Student: How does a small helical binder grip a surface where oily side chains lie among charged ones? Covering the first kind risks shutting the second away from water.

The target is low calcium response locus protein H from Vibrionaceae: MTTEHATTDASQFDANDLFSFLEEGGTIKMLHDVSPDTIEHIYAVGYNFFQSGKTDQAAKVFQLLCMLDHYQARFFVGLGAARQEMGEYLEAIDAYSYAALVDINDPRPPFHSAECHLKLEQLTEAESGFYSAKEMSAGKSDYADLHKRADIMLEAVRNKRSN

The starting binder has 64 residues: MRSREEIEAAFLAAAIAIVEELGIDEKLEEELRRNARRLLRRMGYENPDEVIEELAEAYREANR

Predicted complex (target, then binder):
Amino acid sequence: MTTEHATTDASQFDANDLFSFLEEGGTIKMLHDVSPDTIEHIYAVGYNFFQSGKTDQAAKVFQLLCMLDHYQARFFVGLGAARQEMGEYLEAIDAYSYAALVDINDPRPPFHSAECHLKLEQLTEAESGFYSAKEMSAGKSDYADLHKRADIMLEAVRNKRSN
Amino acid sequence: MRSREEIEAAFLAAAIAIVEELGIDEKLEEELRRNARRLLRRMGYENPDEVIEELAEAYREANR
Repeated sequence: MTTEHATTDASQFDANDLFSFLEEGGTIKMLHDVSPDTIEHIYAVGYNFFQSGKTDQAAKVFQLLCMLDHYQARFFVGLGAARQEMGEYLEAIDAYSYAALVDINDPRPPFHSAECHLKLEQLTEAESGFYSAKEMSAGKSDYADLHKRADIMLEAVRNKRSN
Repeated sequence: MRSREEIEAAFLAAAIAIVEELGIDEKLEEELRRNARRLLRRMGYENPDEVIEELAEAYREANR
């Protein structure tokens, strides 16, 4: 294998390669040695970047976290949130979609994915996501605010589609 | 279609690039580089550090 071939084939980071690799059961074994304390430190760094408006840097940190531990839905939610703030709606939807696969009971990924779909004027997909978020958050005190927001947004999208 | 090892190498290089750029954790960067060298040597590369830098630069270009 030549350096030129490796550079060409492996030099292009495809946004879907991460998700495809993880869906096929792939792991990066050499990253399994990272301590939980190190993971939490990195997460705090990403969170602080996001809260201070440095969303590009936050996205990089959350991307790193997803590679270090791809079974943590919160890292994919963080990546999606950072991408969404940057206006990268398609990329945010991809991250939220994976977050939903990791934690099927979390209403945040479908809600925020629907927000991204709405920004892209994809009303069918936005309605579906807001409906899912509303149903998944019903009766859960931790998500009472999200439930109310999902109900309002669902009604708004339905009214927009009917007119 | 990329092999599993090619995908792992690209992700390790991307992780190295992020950790280096943001200065997150020097011990983590060293461990990532050690693991990437081991992987690339197993794949048959004679100069793993050069391949790591090429892959890391490709990641930076794609994420500019």

Tutor: That takes matching chemistry position by position. All structures and binding effects here come from computation, not measurement. Each step changes the parent, meaning the best design so far.

Student: What happens with the binder replacements Phe11Val and Asp25Asn?

Tutor: They are predicted to be harmless, but no better, so the parent stays. Phe11 reaches the target's Phe13, Asp17, Leu18, Phe21, Ile28 and Met67, while valine keeps only the last two. Position 25 only grazes the target either way. The large ring appears dispensable.

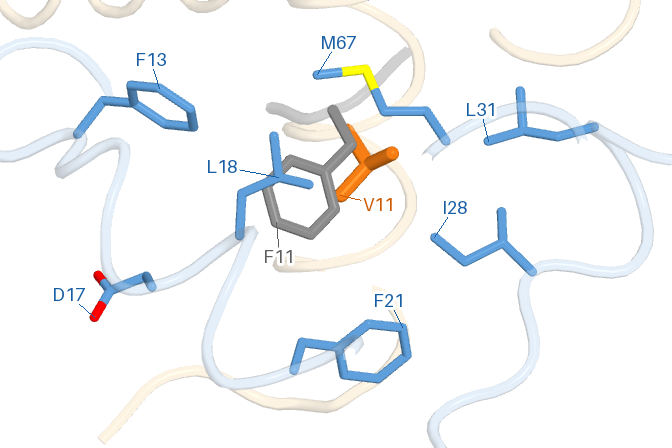
Phe11Val near target Phe13, Phe21 and Met67, with the old side chain gray, the new orange and target residues blue. Dashes in these pictures mark polar contacts in a single prediction; a bond that most other predictions lack is treated as absent in the text.

Student: And Arg2Leu, Ala15Gln, Glu21Ser and Leu55Gln?

Tutor: Computed binding goes down sharply, and no reliable complex emerges. Arg2 and Glu21 can no longer form their salt bridges to target Asp17 and Lys60, and Leu55, against target Ala10, turns polar. Any of the four could be responsible.

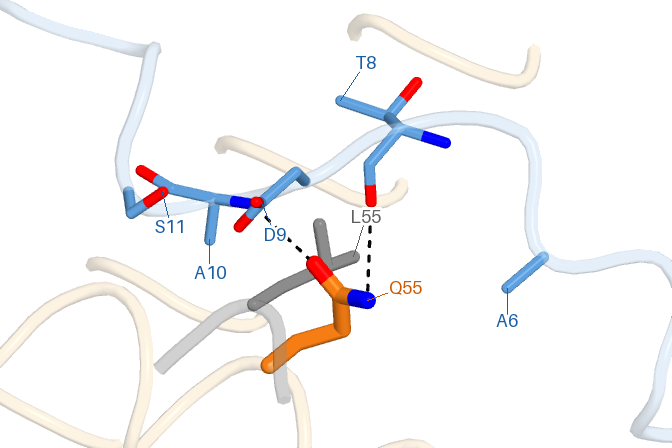
Leu55Gln near target Ala6, Asp9 and Ala10.

Student: What about Leu12Phe with Leu28Glu?

Tutor: The pair scores far below the parent, with its placement uncertain. Leu12 rests against target Ile28 and Met30, where a ring may crowd. Glutamate at 28, in the second helix, would bring charge near the target's oily Ile42 and Leu68.

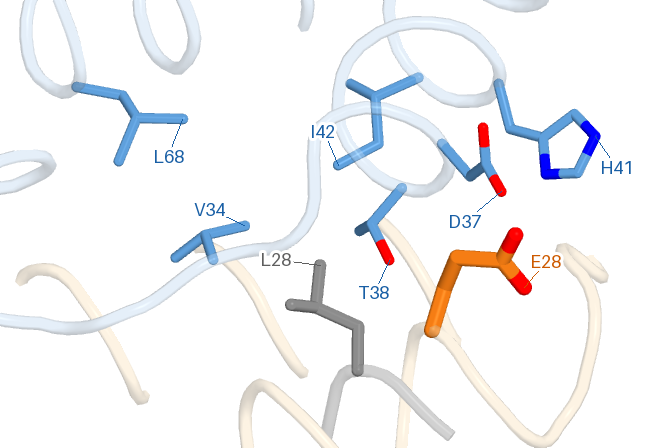
Leu28Glu near target Val34, Ile42 and Leu68.

Student: Take Leu12Ala, Glu21Asn, Leu22Gln and Ile24Glu.

Tutor: They are predicted to be very harmful, leaving no trustworthy arrangement. Three hydrophobic side chains shrink or turn polar, including Leu22 beside target Gln57. Lost nonpolar coverage is a plausible cause.

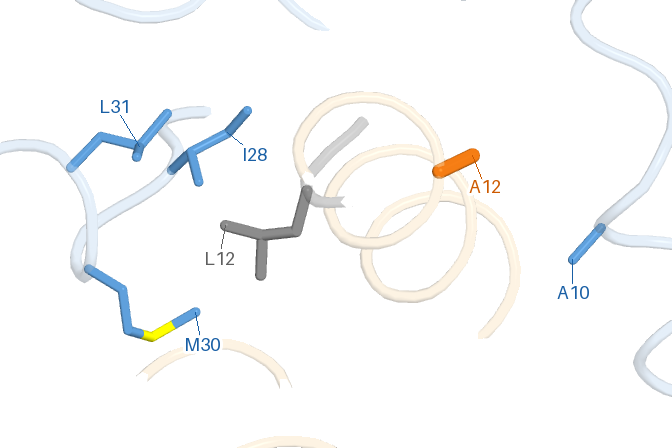
Leu12Ala, overlaid on the parent's pose, near target Ile28 and Met30.

Student: How do Arg4Leu and Leu22Met fare?

Tutor: Computed binding goes down. Position 4 still meets target Phe21, and Met22 adds target Phe49 and Val61, but binder Phe11 and Ala14 lose touch with target Asp17 and Phe13. Local gains may be offset farther along the helix.

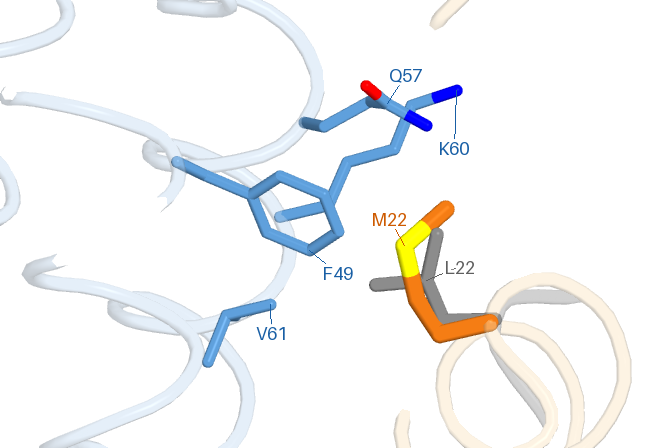
Leu22Met near target Phe49, Gln57 and Val61.

Student: And Glu8Asp with Ile18Glu?

Tutor: These are predicted to weaken binding greatly, and the docking becomes unclear. Glu8 lies against target Phe21, and Ile18 against target Lys60 and Leu64. Glutamate might attract that lysine, but would cover the leucine poorly.

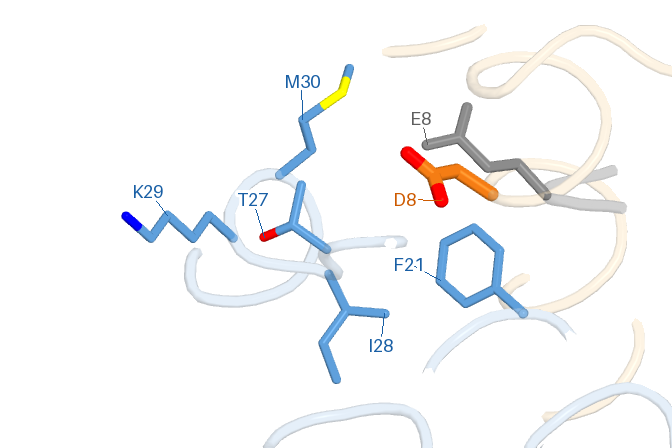
Glu8Asp near target Phe21 and Ile28.

Student: What of Ile7Arg, Ala10Met, Phe11His and Ala15Met?

Tutor: Computed binding goes up, and this becomes the parent. Arg7 keeps isoleucine's contact with target Phe21, adding salt bridges to Asp17 and Glu24 and a hydrogen bond to Ser20. His11 touches fewer residues than phenylalanine but hydrogen-bonds to Asp17. Where the alanines hardly reached, Met10 meets target Phe13, and Met15 covers Leu64, Met67 and Leu68. Polar groups meet acids and flexible chains meet oily patches, though the credit belongs to the set.

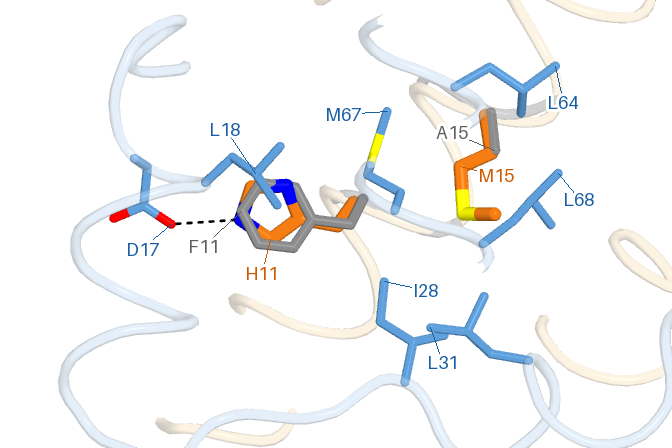
Phe11His and Ala15Met near target Asp17, Leu18, Leu64, Met67 and Leu68.

Student: From there, Arg2Ala, Arg7Met, Met10Ala and Leu22Met?

Tutor: The variant scores far below its parent and has no dependable placement. Methionine cannot make Arg7's salt bridges, and alanine at 10 probably falls short of target Phe13. Arg2's contact with target Gln12 is also at stake.

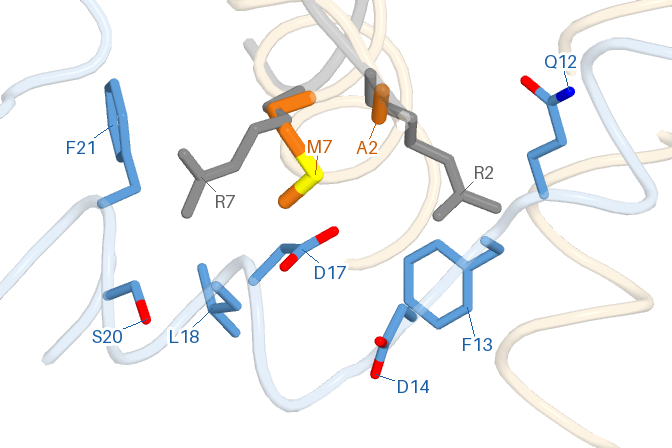
Arg7Met and Arg2Ala near target Gln12, Asp17 and Phe21.

Student: Consider Glu21Ala and Leu55Pro.

Tutor: Together they are predicted to be very harmful, and the complex is unresolved. Alanine forfeits the salt bridge to target Lys60. Leu55 only brushes the target, but proline there could disrupt the binder's third helix.

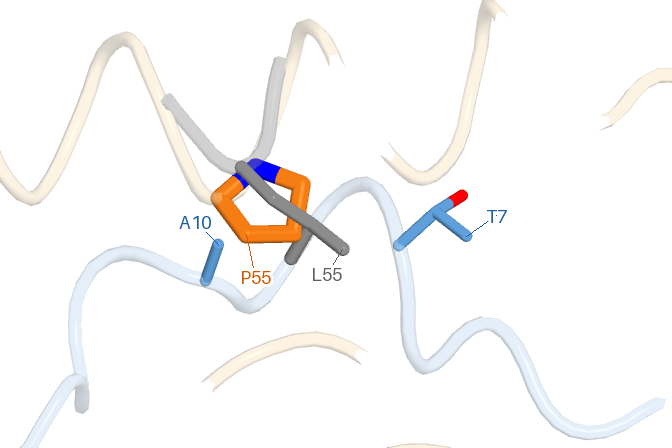
Leu55Pro, overlaid on the parent's pose, near target Thr7 and Ala10.

Student: What about Arg4Asn, Ile18Phe, Leu28Thr and Glu31Gly?

Tutor: Computed binding goes down steeply, without a credible pose to inspect. Phenylalanine may be too bulky against target Lys60 and Leu64, threonine too short for target Leu68, and glycine may loosen the second helix.

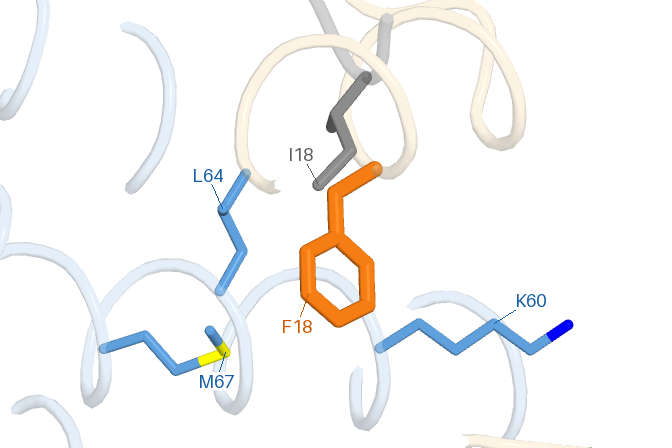
Ile18Phe near target Lys60, Leu64 and Met67.

Student: And His11Phe with Met15Pro?

Tutor: They are predicted to weaken binding. Phenylalanine cannot hydrogen-bond to target Asp17, and proline keeps Met67 but loses Leu64 and Leu68. The binder shifts, and Arg7's bridge to Asp17 breaks. Proline may be distorting the first helix.

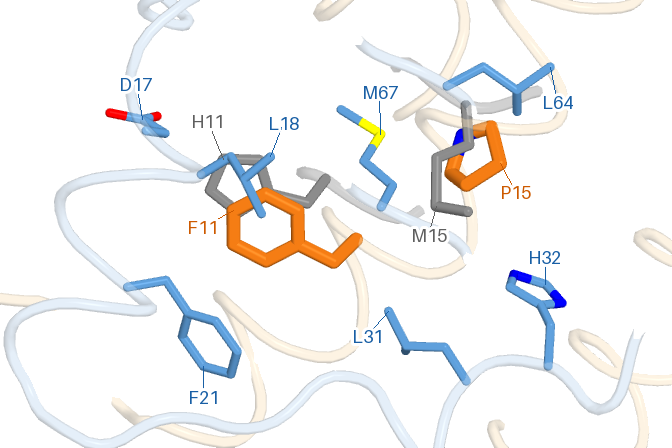
His11Phe and Met15Pro near target Asp17, Leu64 and Met67.

Student: How about Arg7Thr and Ile18Val?

Tutor: That design scores far below the parent. Valine keeps isoleucine's partners, whereas threonine retains only target Phe21, losing both salt bridges and the bond to Ser20. His11 also loses its bond to Asp17. This points toward the polar network, although Val18 may contribute.

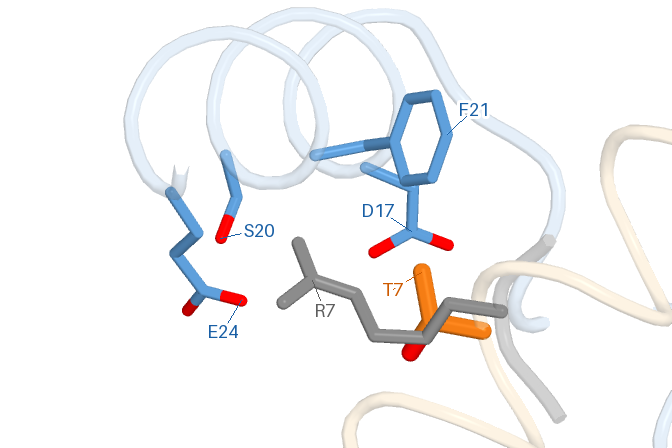
Arg7Thr near target Asp17, Ser20, Phe21 and Glu24.

Student: What do Glu21Asp and Tyr45Glu do?

Tutor: They are predicted to be helpful, and both pass into the new parent. The shorter Asp21 gives up the salt bridge to target Lys60, so that bridge appears unnecessary. Loop residue Glu45 meets target Thr2, where tyrosine only skimmed Ala6, and binder Glu6 reaches target Met1. These modest contacts do not fully explain the gain.

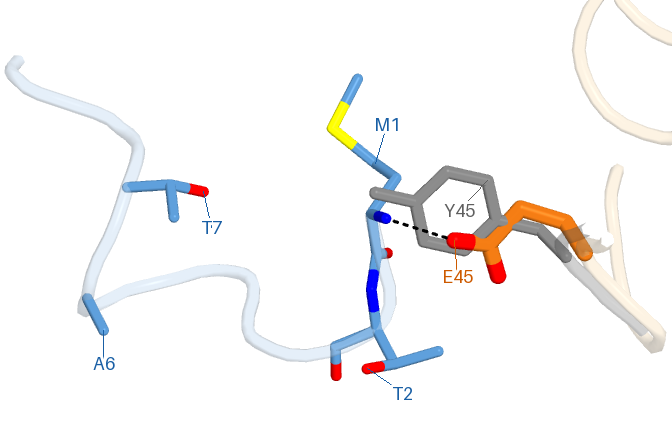
Tyr45Glu near target Met1, Thr2 and Ala6.

Student: Then Leu12Val, Ile18Glu, Leu28Gln and Glu45Leu?

Tutor: Computed binding goes down heavily, and no convincing complex forms. The first three shrink or add polarity to side chains covering target Ile28, Leu64 and Leu68. Glutamate at 18 again accompanies a large loss, though never alone.

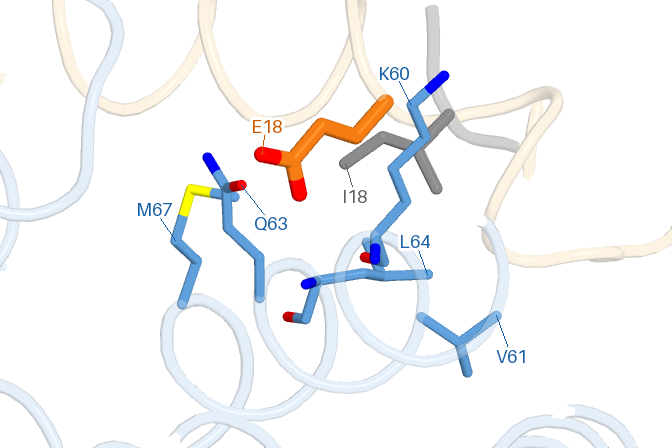
Ile18Glu, overlaid on the parent's pose, near target Lys60 and Leu64.

Student: And Ile24Thr with Glu54Gln?

Tutor: These are predicted to be very harmful, with the binder's position left in doubt. Loop residue Ile24 leans on target Ile42, while Glu54 has no consistent partner. The lost hydrophobic contact is the likelier cause, but that remains an inference.

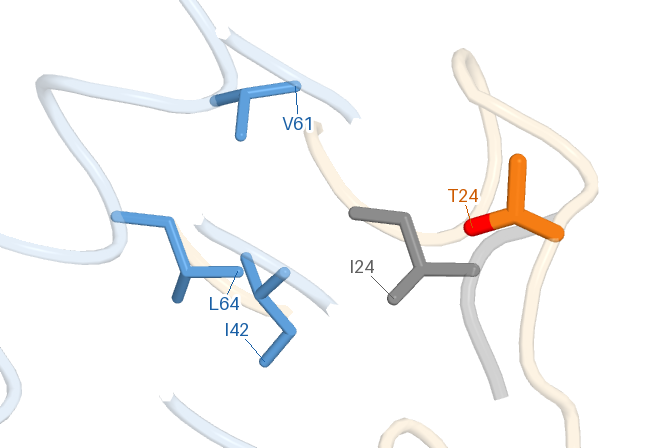
Ile24Thr near target Ile42, Val61 and Leu64.

Student: Take Arg2Leu, Met10Glu, His11Val and Glu31Gln.

Tutor: This set scores below the parent. Leu2 loses hydrogen bonds to target Thr7 and Gln12, Glu10 keeps only Phe13, and Gln31 gains Met30. Neither Val11 nor Arg7 bonds to target Asp17 now. Valine seemed harmless in the starting design, but here it displaces part of a polar network.

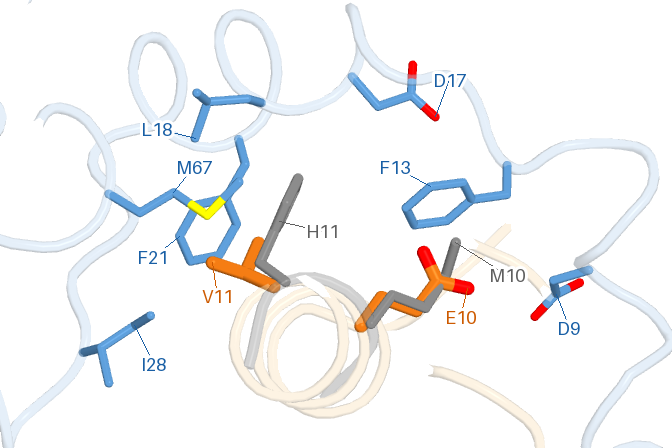
His11Val and Met10Glu near target Phe13, Asp17 and Phe21.

Student: What about Leu22Asn, Leu28Trp, Glu45Trp and Leu55Asp?

Tutor: They are predicted to weaken binding severely, and no pose can be trusted. Tryptophan may crowd target Leu68, and asparagine and aspartate are poorer helix formers than the leucines they replace.

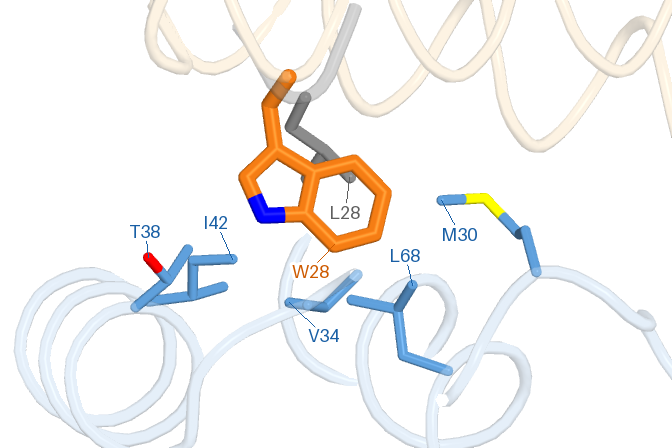
Leu28Trp, overlaid on the parent's pose, near target Ile42 and Leu68.

Student: How do Arg4Asp and Ala62Leu compare?

Tutor: Computed binding goes down. Asp4 touches target Phe21 but loses arginine's hydrogen bond to the Gly25 backbone, which aspartate's side chain cannot donate. Leu62 sits less closely against target Ala10 than alanine does, suggesting that extra bulk is poorly accommodated.

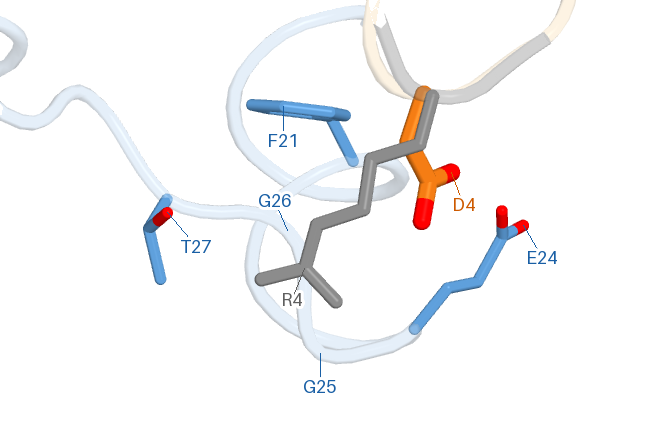
Arg4Asp near target Phe21, Glu24 and Gly25.

Student: And Arg4Ile, Val19Glu, Glu31Gln and Glu45Leu?

Tutor: The combination is predicted to be harmful. Ile4 loses the bond to target Gly25, and Glu19 abandons Leu64. Gln31 gains a hydrogen bond to the backbone of target Asp33, and Leu45 trades Thr2 for Met1, apparently without compensating.

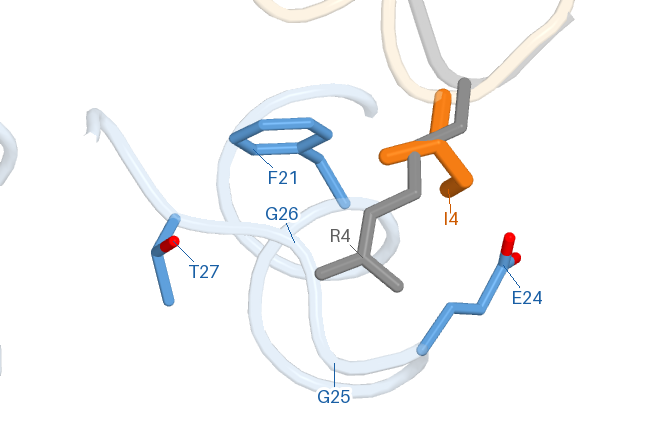
Arg4Ile near target Phe21, Glu24 and Gly25.

Student: Which design is best overall?

Tutor: The one carrying Ile7Arg, Ala10Met, Phe11His, Ala15Met, Glu21Asp and Tyr45Glu. Its computed binding is far above the starting design's, and its interface is confidently predicted.

Its sequence is: MRSREEREAMHLAAMIAIVEDLGIDEKLEEELRRNARRLLRRMGEENPDEVIEELAEAYREANR

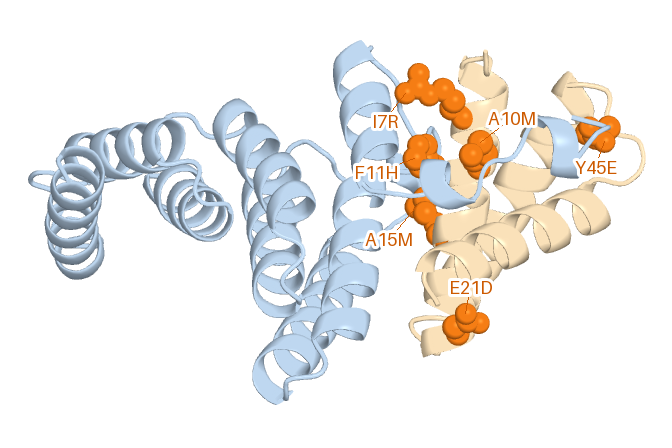
The whole final complex, with the target pale blue, the binder pale orange and side chains that differ from the start as orange spheres.

Student: So what does this target want from a binder?

Tutor: The predictions favor a first helix that is polar at one end and hydrophobic farther along. Arg7 and His11 answer the target's acidic patch around Asp17 while lying against Phe21, and Arg2 and Arg4 donate hydrogen bonds nearby. Met10 covers target Phe13, and Leu12, Met15, Ile18 and Val19 cover the surface around Ile28, Leu64, Met67 and Leu68. Leu22, Ile24 and Leu28 extend that nonpolar face, whereas the salt bridge to target Lys60 seems optional.

The predictions disfavor stripping out those arginines, putting charged or polar groups on the nonpolar face, enlarging positions 12, 18 or 28 to aromatic rings, and placing proline within helices. Because the replacements all come in groups, these preferences are firmer as a pattern than at any single position.